Biochemist: The target is a bacterial TrmB family transcriptional regulator: MARSRNNGVPLTTASAPASLVTRLEGLGLSRNEALAYLTLLEADEEDGLTGYEVASRSSIPRSAVYTVLRKLQSAGAAFGYGEKPERFVANEPGKWLEQVRRSAEATIQEAARELHQLPKRPRPEPVWILRRYEEVMRRIDHMIRSAEQSVWISMWPRELERLRPALESVADRTLHRVIHSPAALSEPFPGFSCWTDNVSDDETKSTWSHKALVVIDRREALIGGTEPLADNHAVFTSNPSLVDVATNHIILDITMMARLQGENPEPVVSPMMRPHLLPSMLESGNLPAPTLHQAR

The starting minibinder is: GKSPDWTEVFRLLGKFLFLLKSGELTVKMQEEIAEEAEEKLTDQQQAVFLIIMDYFASRSGTKELQELARKKKNDFFRRVD

Folding the sequences together gives this model.
Amino acid sequence: MARSRNNGVPLTTASAPASLVTRLEGLGLSRNEALAYLTLLEADEEDGLTGYEVASRSSIPRSAVYTVLRKLQSAGAAFGYGEKPERFVANEPGKWLEQVRRSAEATIQEAARELHQLPKRPRPEPVWILRRYEEVMRRIDHMIRSAEQSVWISMWPRELERLRPALESVADRTLHRVIHSPAALSEPFPGFSCWTDNVSDDETKSTWSHKALVVIDRREALIGGTEPLADNHAVFTSNPSLVDVATNHIILDITMMARLQGENPEPVVSPMMRPHLLPSMLESGNLPAPTLHQAR
Amino acid sequence: GKSPDWTEVFRLLGKFLFLLKSGELTVKMQEEIAEEAEEKLTDQQQAVFLIIMDYFASRSGTKELQELARKKKNDFFRRVD
Repeated sequence: MARSRNNGVPLTTASAPASLVTRLEGLGLSRNEALAYLTLLEADEEDGLTGYEVASRSSIPRSAVYTVLRKLQSAGAAFGYGEKPERFVANEPGKWLEQVRRSAEATIQEAARELHQLPKRPRPEPVWILRRYEEVMRRIDHMIRSAEQSVWISMWPRELERLRPALESVADRTLHRVIHSPAALSEPFPGFSCWTDNVSDDETKSTWSHKALVVIDRREALIGGTEPLADNHAVFTSNPSLVDVATNHIILDITMMARLQGENPEPVVSPMMRPHLLPSMLESGNLPAPTLHQAR
Repeated sequence: GKSPDWTEVFRLLGKFLFLLKSGELTVKMQEEIAEEAEEKLTDQQQAVFLIIMDYFASRSGTKELQELARKKKNDFFRRVD
């Protein structure tokens, strides 16, 4: 009962967690609208509250309270009814949140359609330079999760481990999945053909800066540094020739390693070199099973 | 102005990568390629070229080639930053 009653009892908008108000603001409510909704939701009165009562139980100015309540009605978060005085009731959180979700999905779908219809001229393929480690890693995470046909990566184990949730999210999809790593992996990545070189990542010798190549759907590439404390200068692009540079280098890394170890790289690199055949190979299941190849 | 033509970037990258992989790239050759890039490429193109050159030199180059690539990239970004 510490919360308790009106002044000493229960929940007023002043006792609501600040994080909840912030989350409601993230859903499109103003701060006062969030406070009004919570005030209505906490009300014991079966027939709701008047605007005067909402103002008295919250920090909302009396001069603004009816405007705030009208905006809640417009958002579907509250219902008004009756006359002299009009009373307001909060919509059930589950029902209101479902309305918000549906409205957001509809808006996203319409925006996607309209953006797709924009004239696709005249841009040179954009090239972005990313600098902060977190920004680079977030971009790579998004690139991996968005893959529809292929994920081709050359990357150090430290970064691969950080990306494990993203890599696992695509492990069961019909994709061509290839990892090259300069150093040995402590664990395989499910669903990926992993080709690991034998460069030491010994911190006491610390001679190698971490860098990555990431190619998704032979359409997007990221090339650059992945050092937590450095200015990385990673290139992100969909320029076809730069995507080819990245792709060809991953192929070369695997092919050179395979030749040095007496291995046959053809099953893994053939789809990378022949992108026009990849869709049919995916449909027919003619890709090789994931394998682990580790240089001595 | 107009969208930059990336043909020179690919020609210079191709030259650099061929010499690097064949083992024929010298420090002098790498300096000449970087100077040509500075002369012929826009700032955006040169940034991309230098990032990629640093990447591949770090993977396949001698210590001297790696140091030069890193220096050229860092000097460029200090100048434009």

All structures and binding outcomes here are computed predictions, not measurements.

The first trial combines Phe10→Tyr and Phe77→Gly. What happens?

Structural biologist: Binder Phe10, in helix 1, rests against target Asn239, Ser241 and Leu242, while Phe77, in helix 4, covers target Ile129 and His233. Predicted binding is far weaker, so the starting design remains the baseline. The binder cannot be placed reliably, leaving no new contacts to interpret, and this trial cannot separate the two mutations.

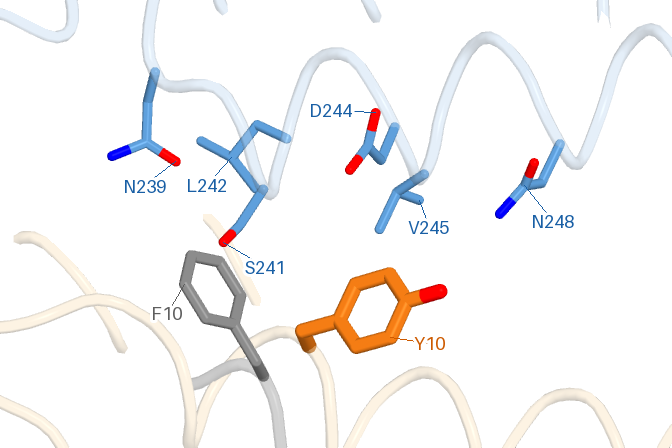
Phe10→Tyr near target Asn239, Ser241 and Leu242, with the old side chain gray, the new one orange and target residues blue. Only one of the repeated predictions is pictured each time, with dashes for its possible hydrogen bonds; some don't hold up in repeat predictions, and the text doesn't count them.

Biochemist: What about Gln44→Ala?

Structural biologist: Gln44, in helix 3, hydrogen-bonds to the backbone of target Val127. The mutation is predicted to be severely damaging, and no dependable binding arrangement emerges. Alanine's methyl group cannot make that bond, which may be needed to position the helix.

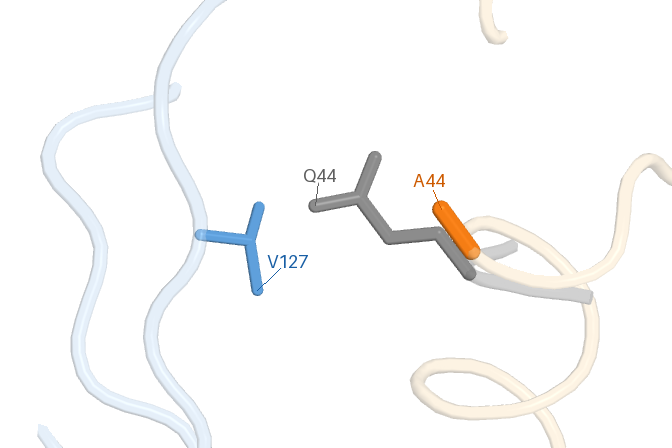
Gln44→Ala beside target Val127.

Biochemist: How does Leu17→Lys fare?

Structural biologist: Leu17, in helix 1, only grazes target Val245. The modelled interaction gets much stronger, and Lys17 joins the baseline. The lysine itself just brushes target His249 and Leu252. Elsewhere, binder Trp6 gains contact with target Leu242, and binder Lys73 with target His233. Like-charge encounters also disappear, between binder Arg70 and target Lys211 and between binder Asp81 and target Asp231. The benefit may therefore come from the whole interface settling differently.

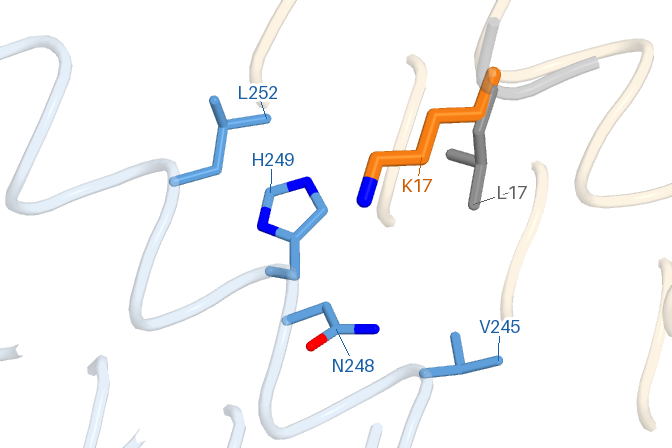
Leu17→Lys near target Val245, His249 and Leu252.

Biochemist: And Phe56→Leu?

Structural biologist: Phe56, in helix 3, lies against target Val245 and His249. The variant is far inferior by the score. Leucine still meets His249 but loses Val245, and binder Lys21 parts from target Leu252. The smaller side chain probably cannot span this helical surface as the ring does.

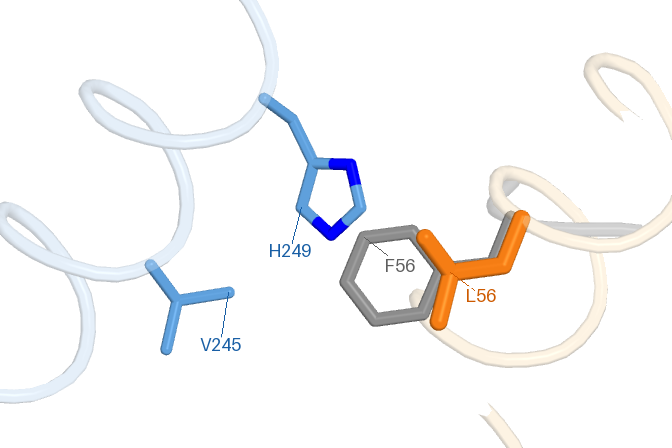
Phe56→Leu with target Val245 and His249.

Biochemist: What does Phe77→Ile do?

Structural biologist: It replaces the ring lying over target Ile129 and His233. Predicted binding is much weaker. Isoleucine keeps only the His233 contact. It is hydrophobic too, but shorter and branched near the backbone, so reach and shape seem to matter here.

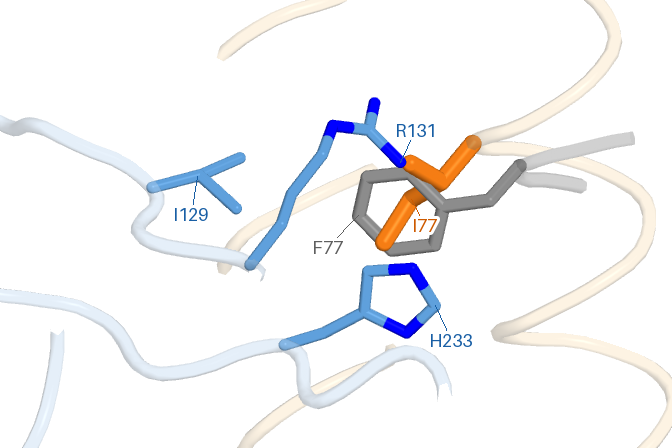
Phe77→Ile near target Ile129, Arg131 and His233.

Biochemist: Suppose Phe56→Leu comes with Asn74→Lys?

Structural biologist: Phe56 spans target Val245 and His249, and Asn74, in helix 4, lightly touches target His233. The pair is predicted to be highly damaging. Leu56 again loses Val245, Lys74 finds no lasting partner, and binder Lys21 and Lys73 lose their packing against the target. Phe56→Leu was already costly alone, so it could account for the result.

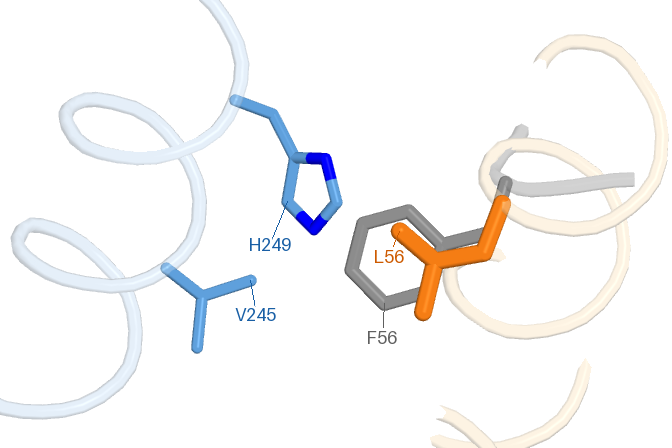
Phe56→Leu beside target Val245 and His249.

Biochemist: What follows from Asp54→Ala?

Structural biologist: Asp54, in helix 3, forms a salt bridge with target Lys211. The modelled interaction gets weaker, so the baseline stands. Alanine hardly reaches the lysine. Binder Arg59 also loses a hydrogen bond to target Ser154, and binder Lys21 leaves target Leu252. A negative charge facing Lys211 appears useful.

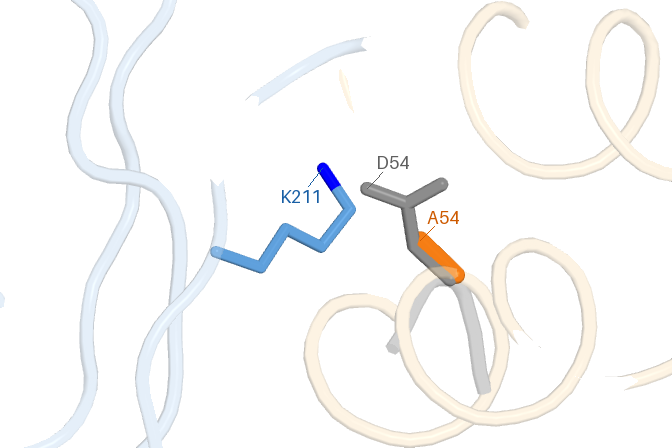
Asp54→Ala opposite target Lys211.

Biochemist: How about Met29→Gln with Phe77→Met?

Structural biologist: Met29, in helix 2, has no stable target contact, whereas Phe77 sits on target Ile129 and His233. This design is superior by the score, and both mutations enter the baseline. Gln29 stays off the interface, and Met77 retains both contacts, perhaps because a long, unbranched chain adapts where isoleucine cannot. Binder Tyr55 gains contact with target Ala212, and binder Arg59 hydrogen-bonds to the backbone of target Lys211, although binder Val48 leaves target Val127. Neither mutation can be credited alone.

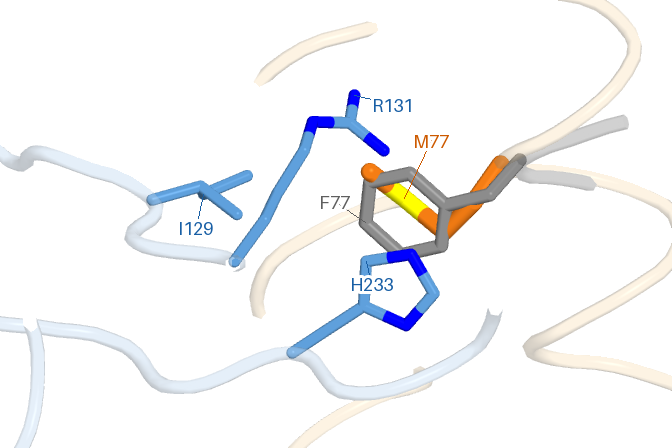
Phe77→Met near target Ile129, Arg131 and His233.

Biochemist: What is the effect of Val48→Ile?

Structural biologist: Val48, in helix 3, now nestles against target Val235 and Leu242. Predicted binding is far weaker. Isoleucine keeps both and adds target Val127, so the contacts do not explain the drop. Possibly the extra carbon crowds a snug site.

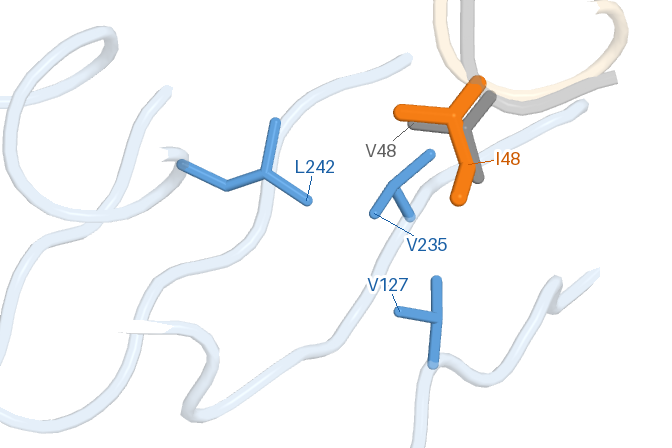
Val48→Ile among target Val127, Val235 and Leu242.

Biochemist: And Gln44→Ala together with Asp54→Ala?

Structural biologist: The original residues supply the hydrogen bond to target Val127's backbone and the salt bridge to target Lys211. The modelled interaction gets much weaker, and the binder's placement becomes uncertain. That resembles Gln44→Ala alone, consistent with the glutamine acting as an anchor.

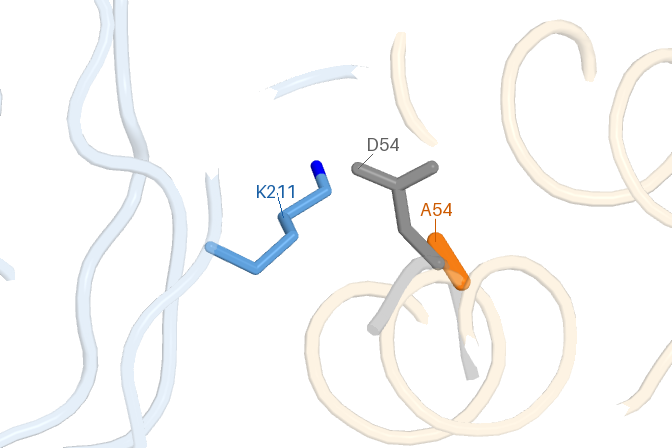
Asp54→Ala beside target Lys211.

Biochemist: What happens with Val9→Phe?

Structural biologist: Val9, in helix 1, makes no consistent contact with the target. The mutation is predicted to be advantageous, and the baseline takes it up. Phe9 reaches target Leu242. Meanwhile, binder Val48 loses Leu242, binder Phe10 loses target Val245, and binder Arg59 gives up its bond to target Lys211's backbone. Covering the leucine with a large ring plausibly outweighs those losses.

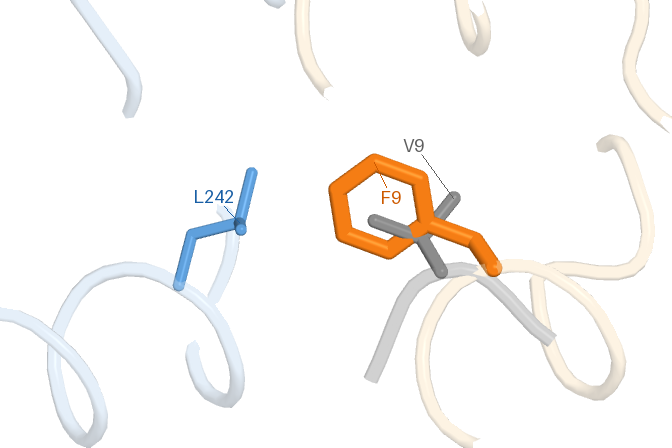
Val9→Phe beside target Leu242.

Biochemist: How do Phe10→Leu and Lys73→Ser fare together?

Structural biologist: Phe10 contacts target Ser241 and Leu242. Lys73, in helix 4, lies along target His233 and hydrogen-bonds both to it and to the backbone of target Asp231. The variant is inferior by the score. Leu10 retains only Ser241, and Ser73 scarcely reaches His233. Binder Asn74 and Arg78 also let go of Asp231, and binder Phe56 loses target Val245, although binder Val48 and Gln66 gain contacts. Shortening Lys73 may loosen helix 4's hold, but either mutation could be responsible.

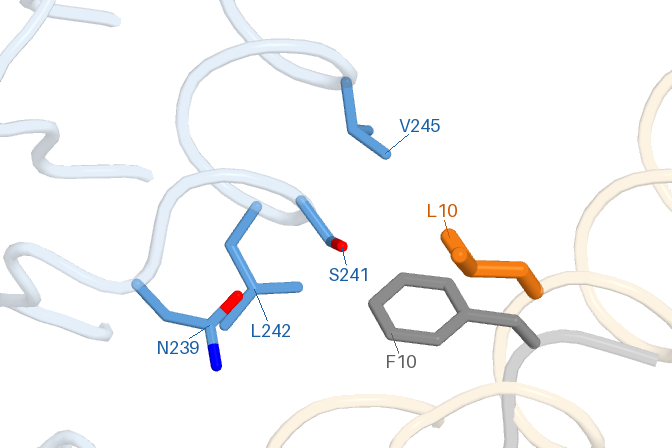
Phe10→Leu near target Ser241 and Leu242.

Biochemist: What about Phe10→Tyr by itself?

Structural biologist: That adds a hydroxyl to the ring resting on target Ser241 and Leu242. It is predicted to be strongly damaging. Tyr10 keeps Ser241 and hydrogen-bonds to target Asn239, but loses Leu242. In helix 4, binder Lys73, Asn74 and Arg78 all lose their interactions with target Asp231. Accommodating the hydroxyl may shift the binder, at a cost that new contacts, including binder Arg70's hydrogen bond to target Ser209, do not repay.

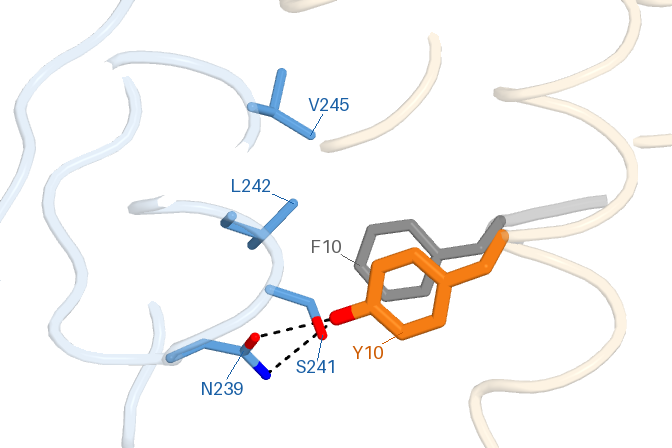
Phe10→Tyr with target Asn239, Ser241 and Leu242.

Biochemist: And Phe10→Met with Asp81→Ala?

Structural biologist: Phe10 again starts on target Ser241 and Leu242, and Asp81, at the binder's tail, forms a salt bridge with target Arg131. The pair is predicted to be tolerated, with essentially no change, so the baseline is kept. Met10 touches target Ser241 and Val245, while Ala81 has no persistent partner. Methionine may be an adequate nonpolar substitute and the salt bridge dispensable, though opposing effects could cancel. Met10 also lacks the Leu242 contact, so that loss alone is unlikely to explain the tyrosine and leucine results.

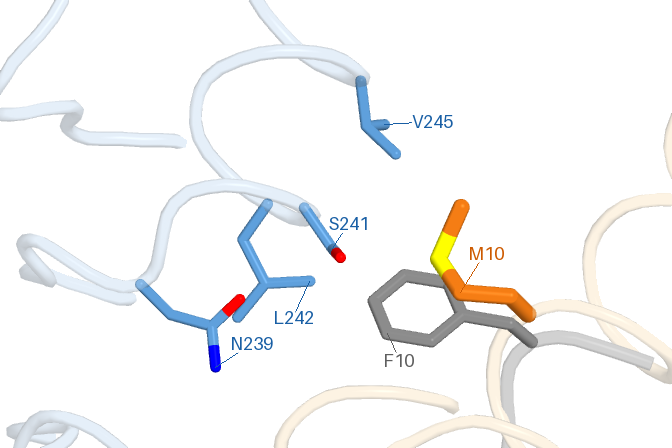
Phe10→Met near target Ser241, Leu242 and Val245.

Biochemist: What comes of Val48→Ile with Asn74→Gln?

Structural biologist: In this baseline, Val48 contacts target Val235, and Asn74 contacts target Asp231. Predicted binding is much weaker. Ile48 touches target Val127, Val235 and Leu242, while Gln74 holds on to nothing steadily. Binder Trp6 loses Val127, and binder Lys73 loses its hydrogen bonds to the target. Crowding by isoleucine would fit both trials containing it, though Gln74 may contribute.

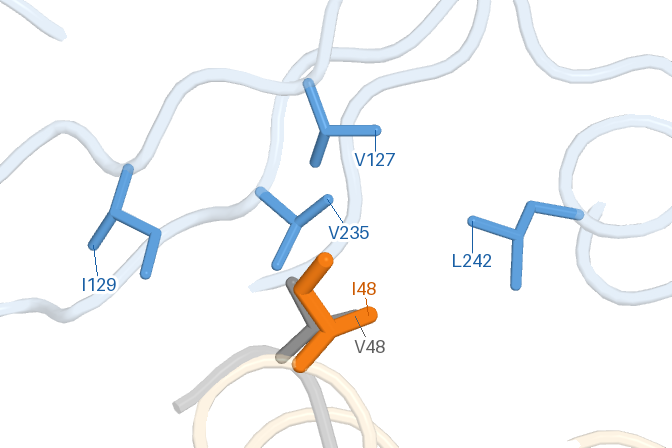
Val48→Ile among target Val127, Ile129, Val235 and Leu242.

Biochemist: Which design comes out best overall?

Structural biologist: The one carrying Val9→Phe, Leu17→Lys, Met29→Gln and Phe77→Met. Its predicted binding is far stronger than the starting design's, and its interface is modelled with confidence.

Its sequence is: GKSPDWTEFFRLLGKFKFLLKSGELTVKQQEEIAEEAEEKLTDQQQAVFLIIMDYFASRSGTKELQELARKKKNDFMRRVD

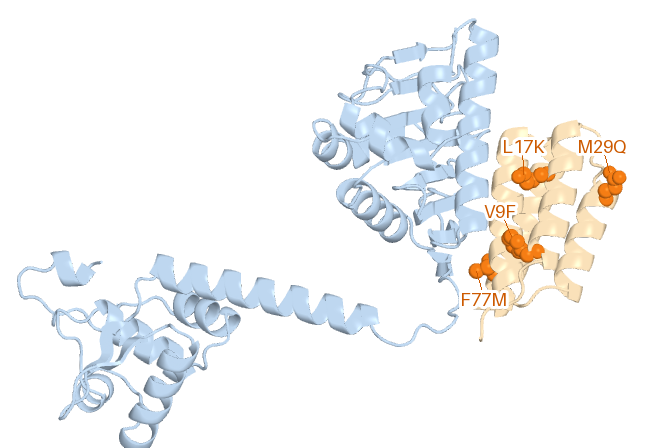
The final complex, with the target pale blue, the binder pale orange and side chains that differ from the start as orange spheres.

Biochemist: So what does this target want from a binder?

Structural biologist: The predictions favor a closely fitted helix 3: glutamine at 44 for target Val127's backbone, compact valine at 48 against target Val235, an acid at 54 facing target Lys211, and an aromatic ring at 56 across target Val245 and His249. Binder Ile51, Ile52 and Tyr55 add packing, and binder Arg59 pairs with target Asp253, though no trial changes them.

In helix 1, they favor phenylalanine at 9 over target Leu242, phenylalanine or perhaps methionine at 10, and lysine over leucine at 17, on the interface's edge. In helix 4, they favor methionine or phenylalanine at 77 against target His233, and probably keeping binder Lys73, Asn74 and Arg78 around target Asp231.

They argue against stripping the polar groups from binder positions 44 and 54, and against several swaps that look conservative: tyrosine at 10, isoleucine at 48 or 77, and leucine at 56. On this modelled surface, similar chemistry is not enough without a matching shape.